# Mutating a nanobody against an S1 motif domain

The target is the S1 motif domain of polyribonucleotide nucleotidyltransferase from Phocaeicola vulgatus: GEVYVGKVRSVMPYGVFVEFLPGKDGLLHISEIDWKRLETIEEAGLKEGDEIEVKLLDIDPKTGKFKLSHK

The starting binder is a nanobody (VHH): QVQLVEYGGGSVQAGGYLRLSCVASGSTSSIEVMGWYRQAPGKERELVASIYSPGSIHYADSVKGRFTISRDNAKNTVYLQMNSLKPEDTAVYYCAAHVYTGGPTEYWGQGTQVTVSS

Here is the predicted structure of the unmutated complex.
Amino acid sequence: GEVYVGKVRSVMPYGVFVEFLPGKDGLLHISEIDWKRLETIEEAGLKEGDEIEVKLLDIDPKTGKFKLSHK
Amino acid sequence: QVQLVEYGGGSVQAGGYLRLSCVASGSTSSIEVMGWYRQAPGKERELVASIYSPGSIHYADSVKGRFTISRDNAKNTVYLQMNSLKPEDTAVYYCAAHVYTGGPTEYWGQGTQVTVSS
Repeated sequence: GEVYVGKVRSVMPYGVFVEFLPGKDGLLHISEIDWKRLETIEEAGLKEGDEIEVKLLDIDPKTGKFKLSHK
Repeated sequence: QVQLVEYGGGSVQAGGYLRLSCVASGSTSSIEVMGWYRQAPGKERELVASIYSPGSIHYADSVKGRFTISRDNAKNTVYLQMNSLKPEDTAVYYCAAHVYTGGPTEYWGQGTQVTVSS
């Protein structure tokens, strides 16, 4: 549940990957960016290198993957 | 190394329905997101739906309310239920698996044809 200032590393149609700690990247899925529905990832206005506040929602116990939210 | 196989394509009349499935094999634990894309003749491939988790699903506006994506992790299978089909839904539908290991990598199925007649 902690909040981090992360850096956008990749922008994909389904979301963005954000480095929220050194060497730790998580997925910010397009559905998790805003309370308002985004039609396309371009509507988020994010580009590689941008800083964004993200909340760590979960670490998948099977894979160790980091689930992020900006809501 | 992820292999994807799509099933369920075919021809239907407008207003009909089809259910696509995509079975993943190989290193499936590395998959971040599963998605369905489509490509109509003369058009670019477009994202139709993606699923990260049961609470993190996205649809293109053109299919929202008509299509439903779901995932069965025990079977490594993702589904696309397509209702109220329209001629403009005619396309080759591709399943994609999105992996992130130091950067994004994507794996694609061979595609399955969906044809909707008026």

The site spans the target's strands, which present Phe17, Asp25, Leu27, His29, Lys65 and Lys67, a short helix from Ile30 to Glu32, and loops carrying Tyr14, Arg37 and Glu39. Numbering is sequential along each chain rather than following an antibody scheme.

All structures here are modeled, so every effect on binding is a prediction, not a measurement. Each variant is built on and compared with the current lead, initially the starting nanobody.

## S56Y and I57Y

In the binder's CDR2, Ser56 hydrogen-bonds to the target's Glu32 and Lys67, while Ile57 grazes His29 and Ser31. What happens when both become tyrosine?

Prediction: Binding is weaker. Tyr56 rests against the target's Glu32 and Leu57 without serine's hydrogen bonds, and Tyr57 stays peripheral. The added packing may not repay the lost polar contacts.

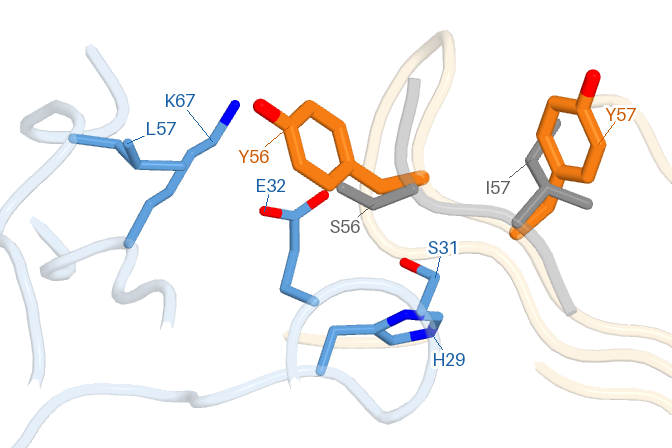
S56Y and I57Y near the target's His29, Glu32 and Lys67, with old side chains in gray, new ones in orange and target residues in blue. In every panel, a dashed line is a polar contact in that particular model; the text counts only contacts that most of the models share.

## S53T

Ser53 in CDR2 hydrogen-bonds to the target's Lys67. Does threonine's extra methyl group matter?

Prediction: The mutation is tolerated, with essentially no change, and the lead stays. Thr53 keeps the bond, as its hydroxyl allows. Elsewhere, the binder's Ser56 settles against the target's His29, while its Ser29 loses a backbone bond to Lys65.

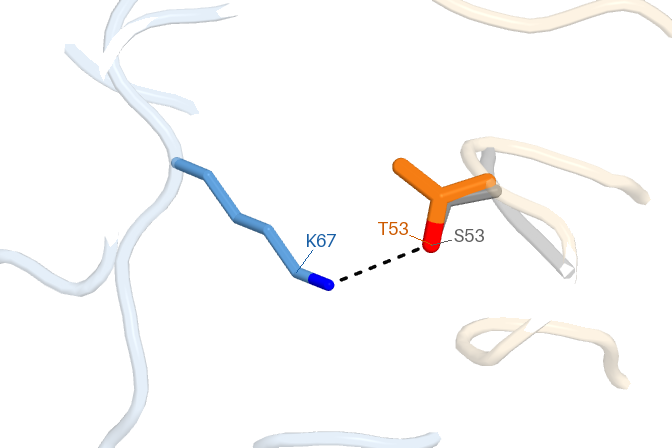
S53T beside the target's Lys67.

## Y52K and Y100F

Tyr52 in CDR2 lies against the target's Leu27, His29 and Lys67. Tyr100 in CDR3 contacts Phe17 and hydrogen-bonds to Asp25. How do lysine and phenylalanine compare?

Prediction: Binding is much weaker, and the model finds no reliable pose. Lys52 would bring positive charge near the target's Lys67, and Phe100 lacks a hydroxyl for Asp25. Either could contribute.

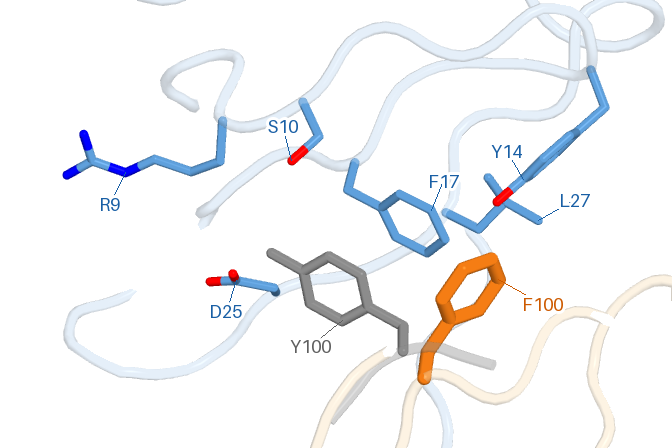
Y100F, laid onto the earlier design's pose, near the target's Phe17 and Asp25.

## E32A and Y100D

The binder's Glu32, in CDR1, touches the target's Phe17 and Lys65, and Tyr100 meets Phe17 and Asp25. What do alanine and aspartate do here?

Prediction: The variant comes out behind, with its placement uncertain. Both mutations remove material beside Phe17, and Asp100 may also be repelled by Asp25.

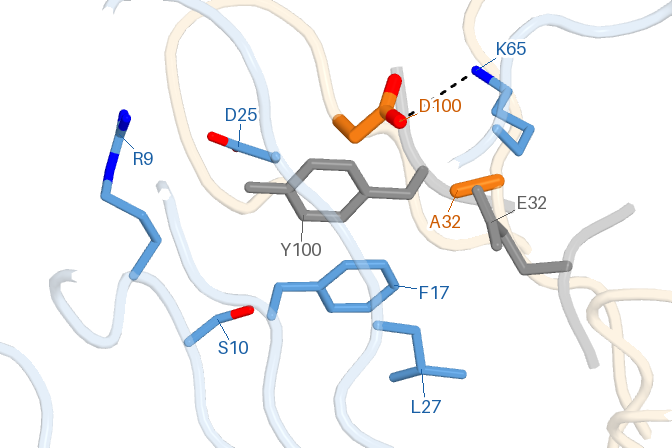
Y100D and E32A near the target's Phe17, Asp25 and Lys65.

## Y52L and E106D

The binder's Tyr52 covers the target's Leu27, His29 and Lys67, whereas Glu106 in CDR3 has no stable partner. What comes of shrinking both?

Prediction: Binding is stronger, and this variant becomes the current lead. Leu52 sits on His29, and Asp106 brushes Met12 and Tyr14. A compact hydrophobic side chain may fit more easily by His29, but the contacts offer no clear explanation and the mutations cannot be separated.

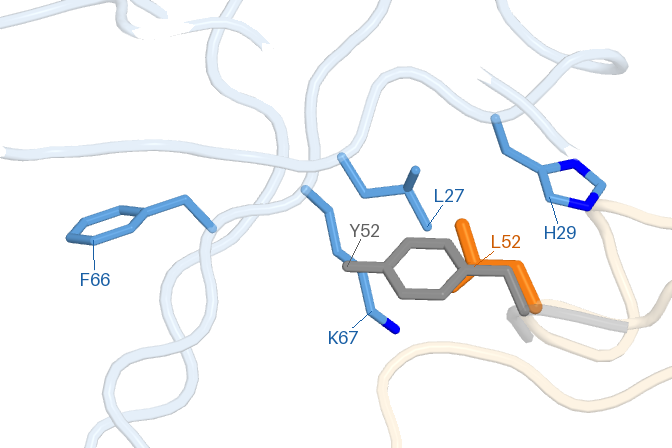
Y52L among the target's Leu27, His29 and Lys67.

## S53T and H58Y

In the current lead, Ser53 only skims the target's Lys67. His58, also in CDR2, touches Ile30 and Glu39 and hydrogen-bonds to the Glu39 backbone. How do threonine and tyrosine fare?

Prediction: The pair is advantageous, and both mutations join the lead. Thr53 packs against Lys67, while Tyr58 keeps the Ile30 contact and the bond to Glu39's backbone. The larger ring may suit nonpolar Ile30. S53T alone was neutral, but in a different background, so the credit remains uncertain.

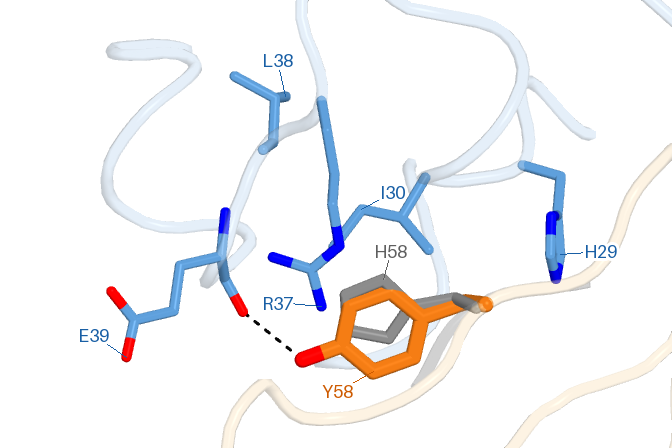
H58Y beside the target's Ile30 and Glu39.

## S29D and P104D

Ser29 in CDR1 lightly touches the target's Thr63 and Lys65, and Pro104 in CDR3 rests on Ser10 and Met12. What if both become aspartate?

Prediction: The loss is large, and no dependable pose emerges. Although Asp29 could complement Lys65, Asp104 would put a charge against nonpolar Met12 and remove proline's restraint on the loop.

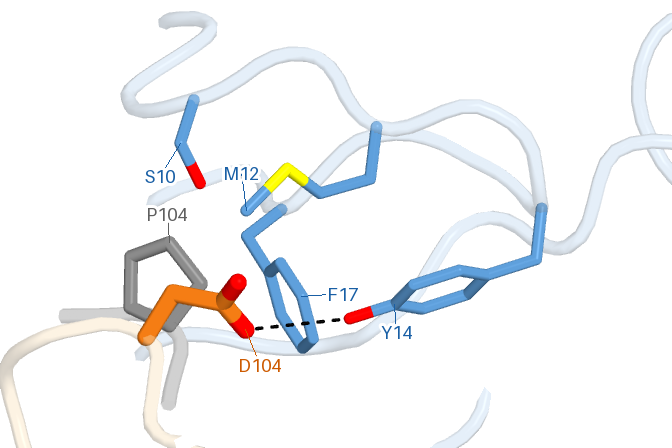
P104D near the target's Ser10 and Met12.

## Y58V

The binder's Tyr58 leans on the target's Ile30 and bonds to the backbone of Glu39. Can valine do the same job?

Prediction: This single mutation is severely damaging, leaving the complex poorly defined. Valine is hydrophobic but probably too short to fill the space, and its side chain cannot hydrogen-bond. Histidine and tyrosine both offer a ring with a polar group.

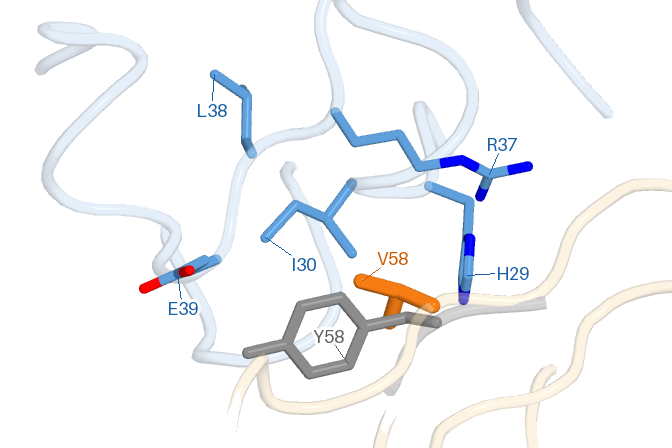
Y58V near the target's Ile30 and Glu39.

## I57P and Y100M

The binder's Ile57 just reaches the target's Ser31, while Tyr100 engages Phe17 and Asp25. What is the effect of proline and methionine?

Prediction: The variant falls far behind and cannot be placed with confidence. Proline may distort the backbone next to Tyr58, and methionine supplies neither a ring for Phe17 nor a hydroxyl for Asp25.

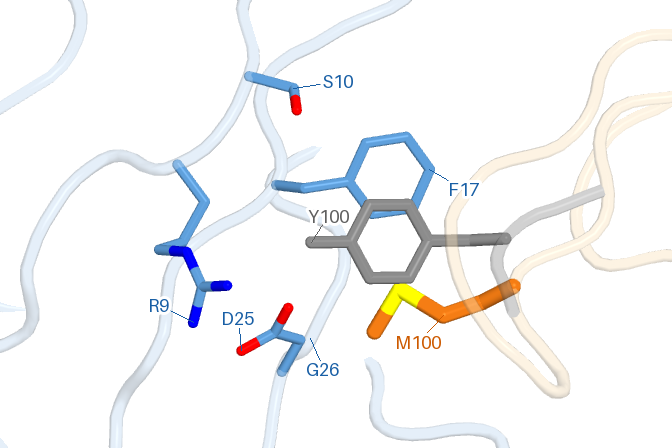
Y100M near the target's Phe17 and Asp25.

## V33P and L52M

Val33 in CDR1 contacts the target's Tyr14 and Leu27, and Leu52 contacts His29 and Lys67. Are proline and methionine suitable stand-ins?

Prediction: Binding is far weaker, with no trustworthy pose. Both replacements are nonpolar, so shape is the likelier issue: proline constrains the backbone, and methionine is longer and more flexible than leucine.

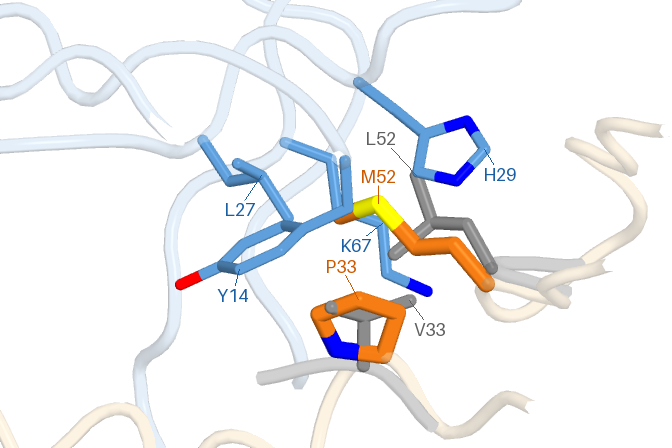
V33P and L52M, laid onto the earlier design's pose, near the target's Tyr14, Leu27, His29 and Lys67.

## E32D

In the current lead, the binder's Glu32 touches the target's Phe17 and forms a salt bridge with Lys65. What does shortening it by one carbon do?

Prediction: It brings a gain, and Asp32 is carried forward. The packing and salt bridge persist, while the binder's Tyr100 trades its hydrogen bond to Asp25 for a backbone bond to Lys65. The shorter acid may hold the charge pair with less flexibility and let CDR3 settle differently.

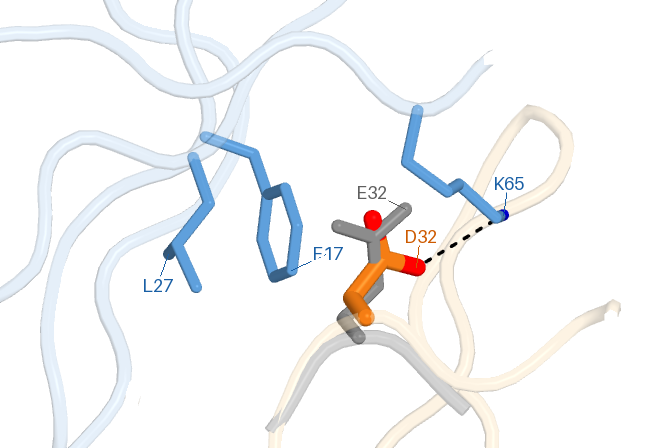
E32D among the target's Phe17, Leu27 and Lys65.

## H98Y and Y100M

His98 in CDR3 rests on the target's Tyr14. Tyr100 now lies against Phe17 and Asp25, with a backbone bond to Lys65. How does the loop respond to tyrosine at 98 and methionine at 100?

Prediction: The loss is substantial, and the binding mode is unresolved. Tyr98 might crowd Tyr14, and Met100 gives up the ring beside Phe17. Both Y100M variants fare poorly, though each carries another mutation.

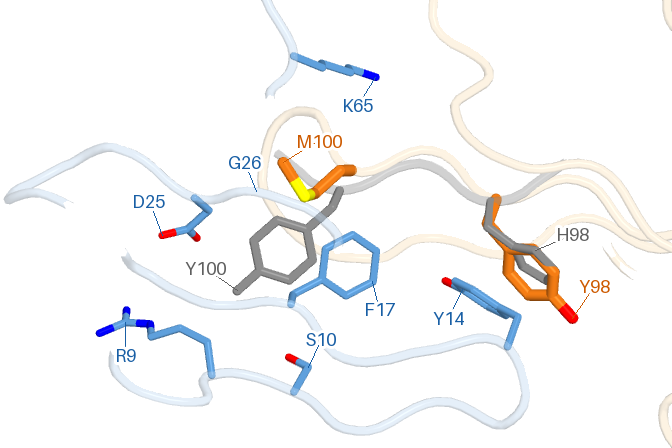
Y100M and H98Y near the target's Tyr14, Phe17, Asp25 and Lys65.

## D32Q and Y58H

The binder's Asp32 touches the target's Phe17 and pairs with Lys65, while Tyr58 contacts Ile30 and Glu39's backbone. What follows from a neutral amide at 32 and a return to histidine at 58?

Prediction: The variant comes out well behind. Gln32 touches Leu27 and Lys65 but loses Phe17 and the salt bridge. His58 recovers its original contacts, and the binder's Thr53 and Ser56 gain hydrogen bonds to Lys67. These apparently do not compensate for the missing charge, the smaller ring, or both.

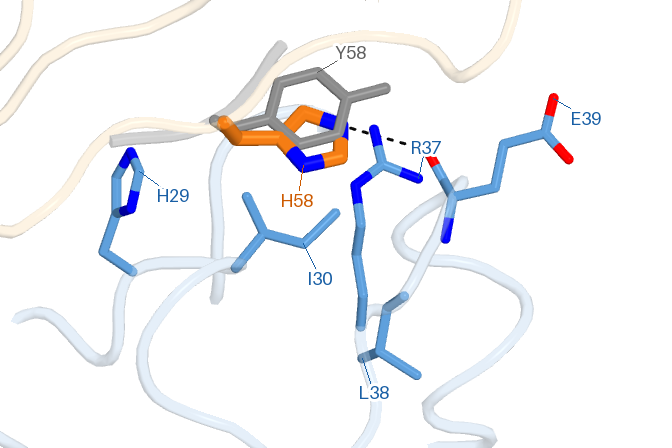
Y58H beside the target's Ile30 and Glu39.

## I57F and D106F

The binder's Ile57 grazes the target's His29 and Ser31, and Asp106 grazes Met12 and Tyr14. What does phenylalanine do at these edges?

Prediction: The pair is highly damaging, and the model settles on no convincing arrangement. The rings might crowd the interface or disturb the loops, but such light contacts leave the cause unclear.

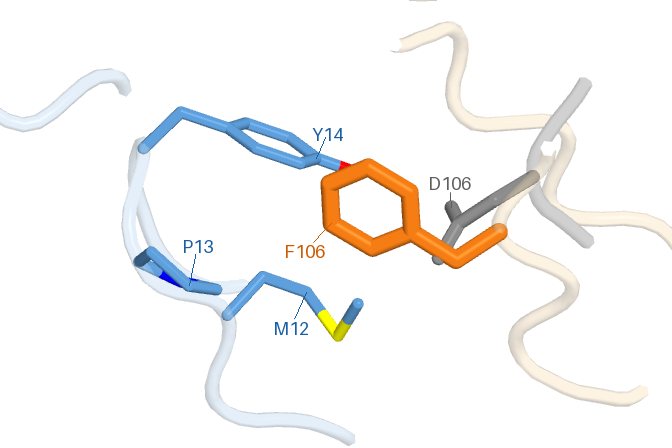
D106F near the target's Met12, Pro13 and Tyr14.

## D106L

The binder's Asp106 sits at the fringe of the target's Met12 and Tyr14. How does leucine, similar in shape but nonpolar, compare?

Prediction: Binding is much weaker from this mutation alone, and the pose becomes uncertain. The contacts do not explain it. Since glutamate and aspartate both support a defined complex, an acid here may help shape CDR3 or balance charge.

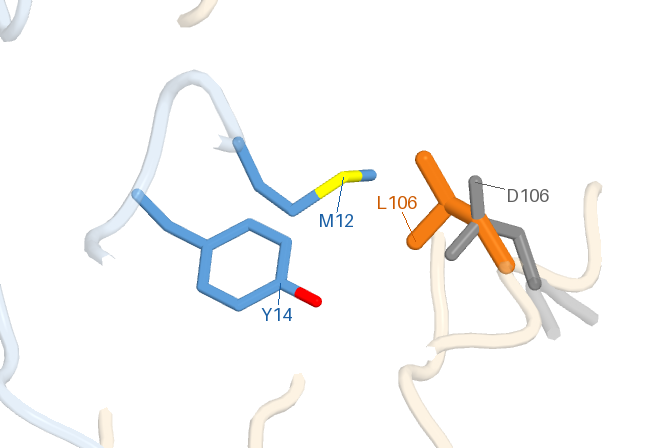
D106L near the target's Met12 and Tyr14.

## S50R and Y100I

Ser50 in CDR2 hydrogen-bonds to the target's His29, and Tyr100 contacts Phe17, Asp25 and Lys65. How do arginine and isoleucine fit?

Prediction: A large loss follows, without a credible pose. Arginine may be too long for serine's place by His29, and branched isoleucine may be a poor match for tyrosine's flat ring.

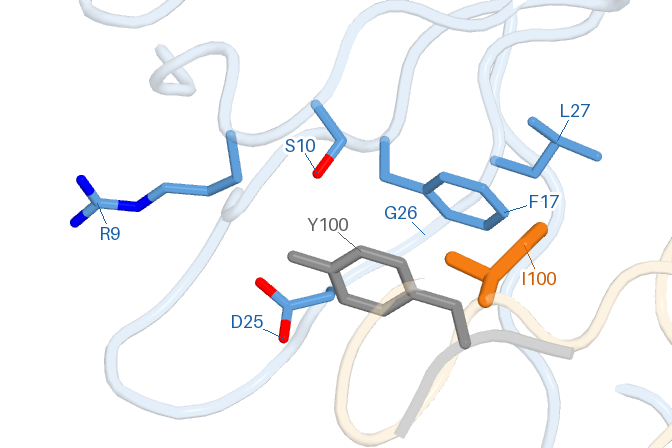
Y100I, laid onto the earlier design's pose, near the target's Phe17, Asp25 and Leu27.

## H98L and Y100A

The binder's His98 lies on the target's Tyr14, and Tyr100 on Phe17 and Asp25. What if both give way to aliphatic side chains?

Prediction: The variant lands far behind, with no clear docking position. CDR3 loses the rings that meet the target's aromatic residues, and alanine probably leaves a gap.

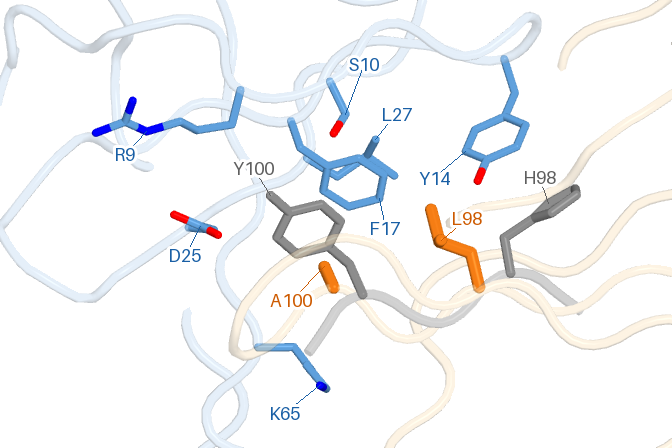
Y100A and H98L near the target's Tyr14, Phe17 and Asp25.

## Y59R and Y100R

Tyr59 in CDR2 makes a backbone hydrogen bond to the target's Arg37, while Tyr100 sits by Phe17, Asp25 and Lys65. What does arginine bring to each?

Prediction: Binding is considerably weaker, and the modeled placement is unreliable. Arg100 could in principle pair with Asp25, but both new charges would lie near positive target residues, Arg37 and Lys65, which may repel them.

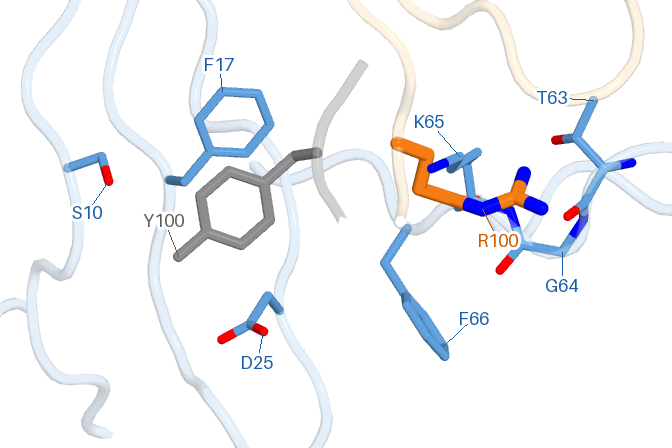
Y100R, laid onto the earlier design's pose, near the target's Phe17, Asp25 and Lys65.

## L52T and I57V

The binder's Leu52 presses on the target's His29 and Lys67, and Ile57 brushes His29 and Ser31. What happens when both get smaller?

Prediction: The change is very damaging, and no well-supported pose remains. Threonine may be too short and polar to cover His29 as leucine and tyrosine do, though the milder I57V cannot be ruled out.

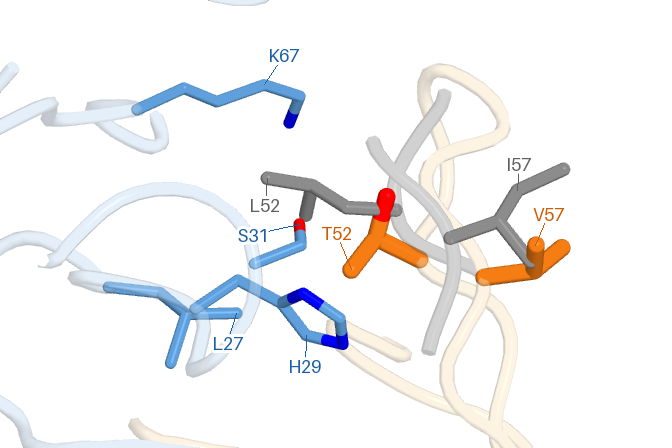
L52T and I57V near the target's Leu27, His29, Ser31 and Lys67.

## The final design and what this target wants

The best design overall carries E32D, Y52L, S53T, H58Y and E106D. It has a confidently modeled interface and much stronger predicted binding than the start.

Its sequence is: QVQLVEYGGGSVQAGGYLRLSCVASGSTSSIDVMGWYRQAPGKERELVASILTPGSIYYADSVKGRFTISRDNAKNTVYLQMNSLKPEDTAVYYCAAHVYTGGPTDYWGQGTQVTVSS

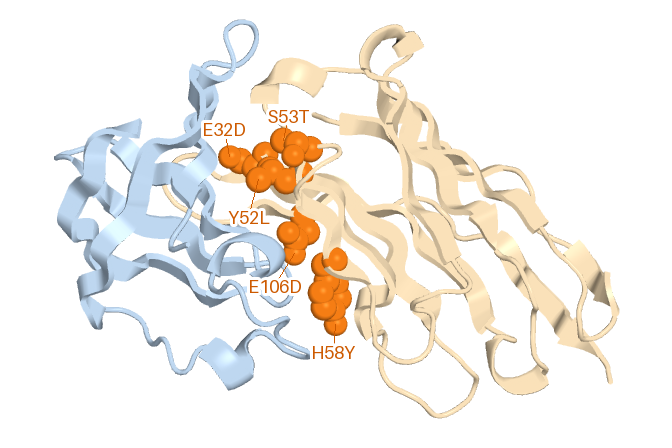
The whole final complex, with the target in pale blue, the binder in pale orange and side chains that differ from the start as orange spheres.

The predictions favor a short acid at binder position 32, paired with the target's Lys65 beside Phe17. In CDR2 they favor leucine at 52 against His29 and Lys67, small hydroxyl-bearing residues at 50, 53 and 56, and tyrosine at 58 to reach Ile30 and Glu39's backbone. The binder's Val33 and framework Leu47 add nonpolar contact with the target's Tyr14, and framework Asp61 forms a salt bridge with Arg37.

In CDR3, the predictions favor keeping His98 on the target's Tyr14, Tyr100 on Phe17, Pro104 on Met12 and an acid at 106. Every variant that replaces Tyr100 comes out behind, although none changes it alone.

The clearest things to avoid are valine at 58 and leucine at 106, each predicted to be very damaging by itself. Paired mutations also argue, less directly, against new prolines, added positive charge near the target's lysines and Arg37, and bulky rings at binder positions 56 and 57.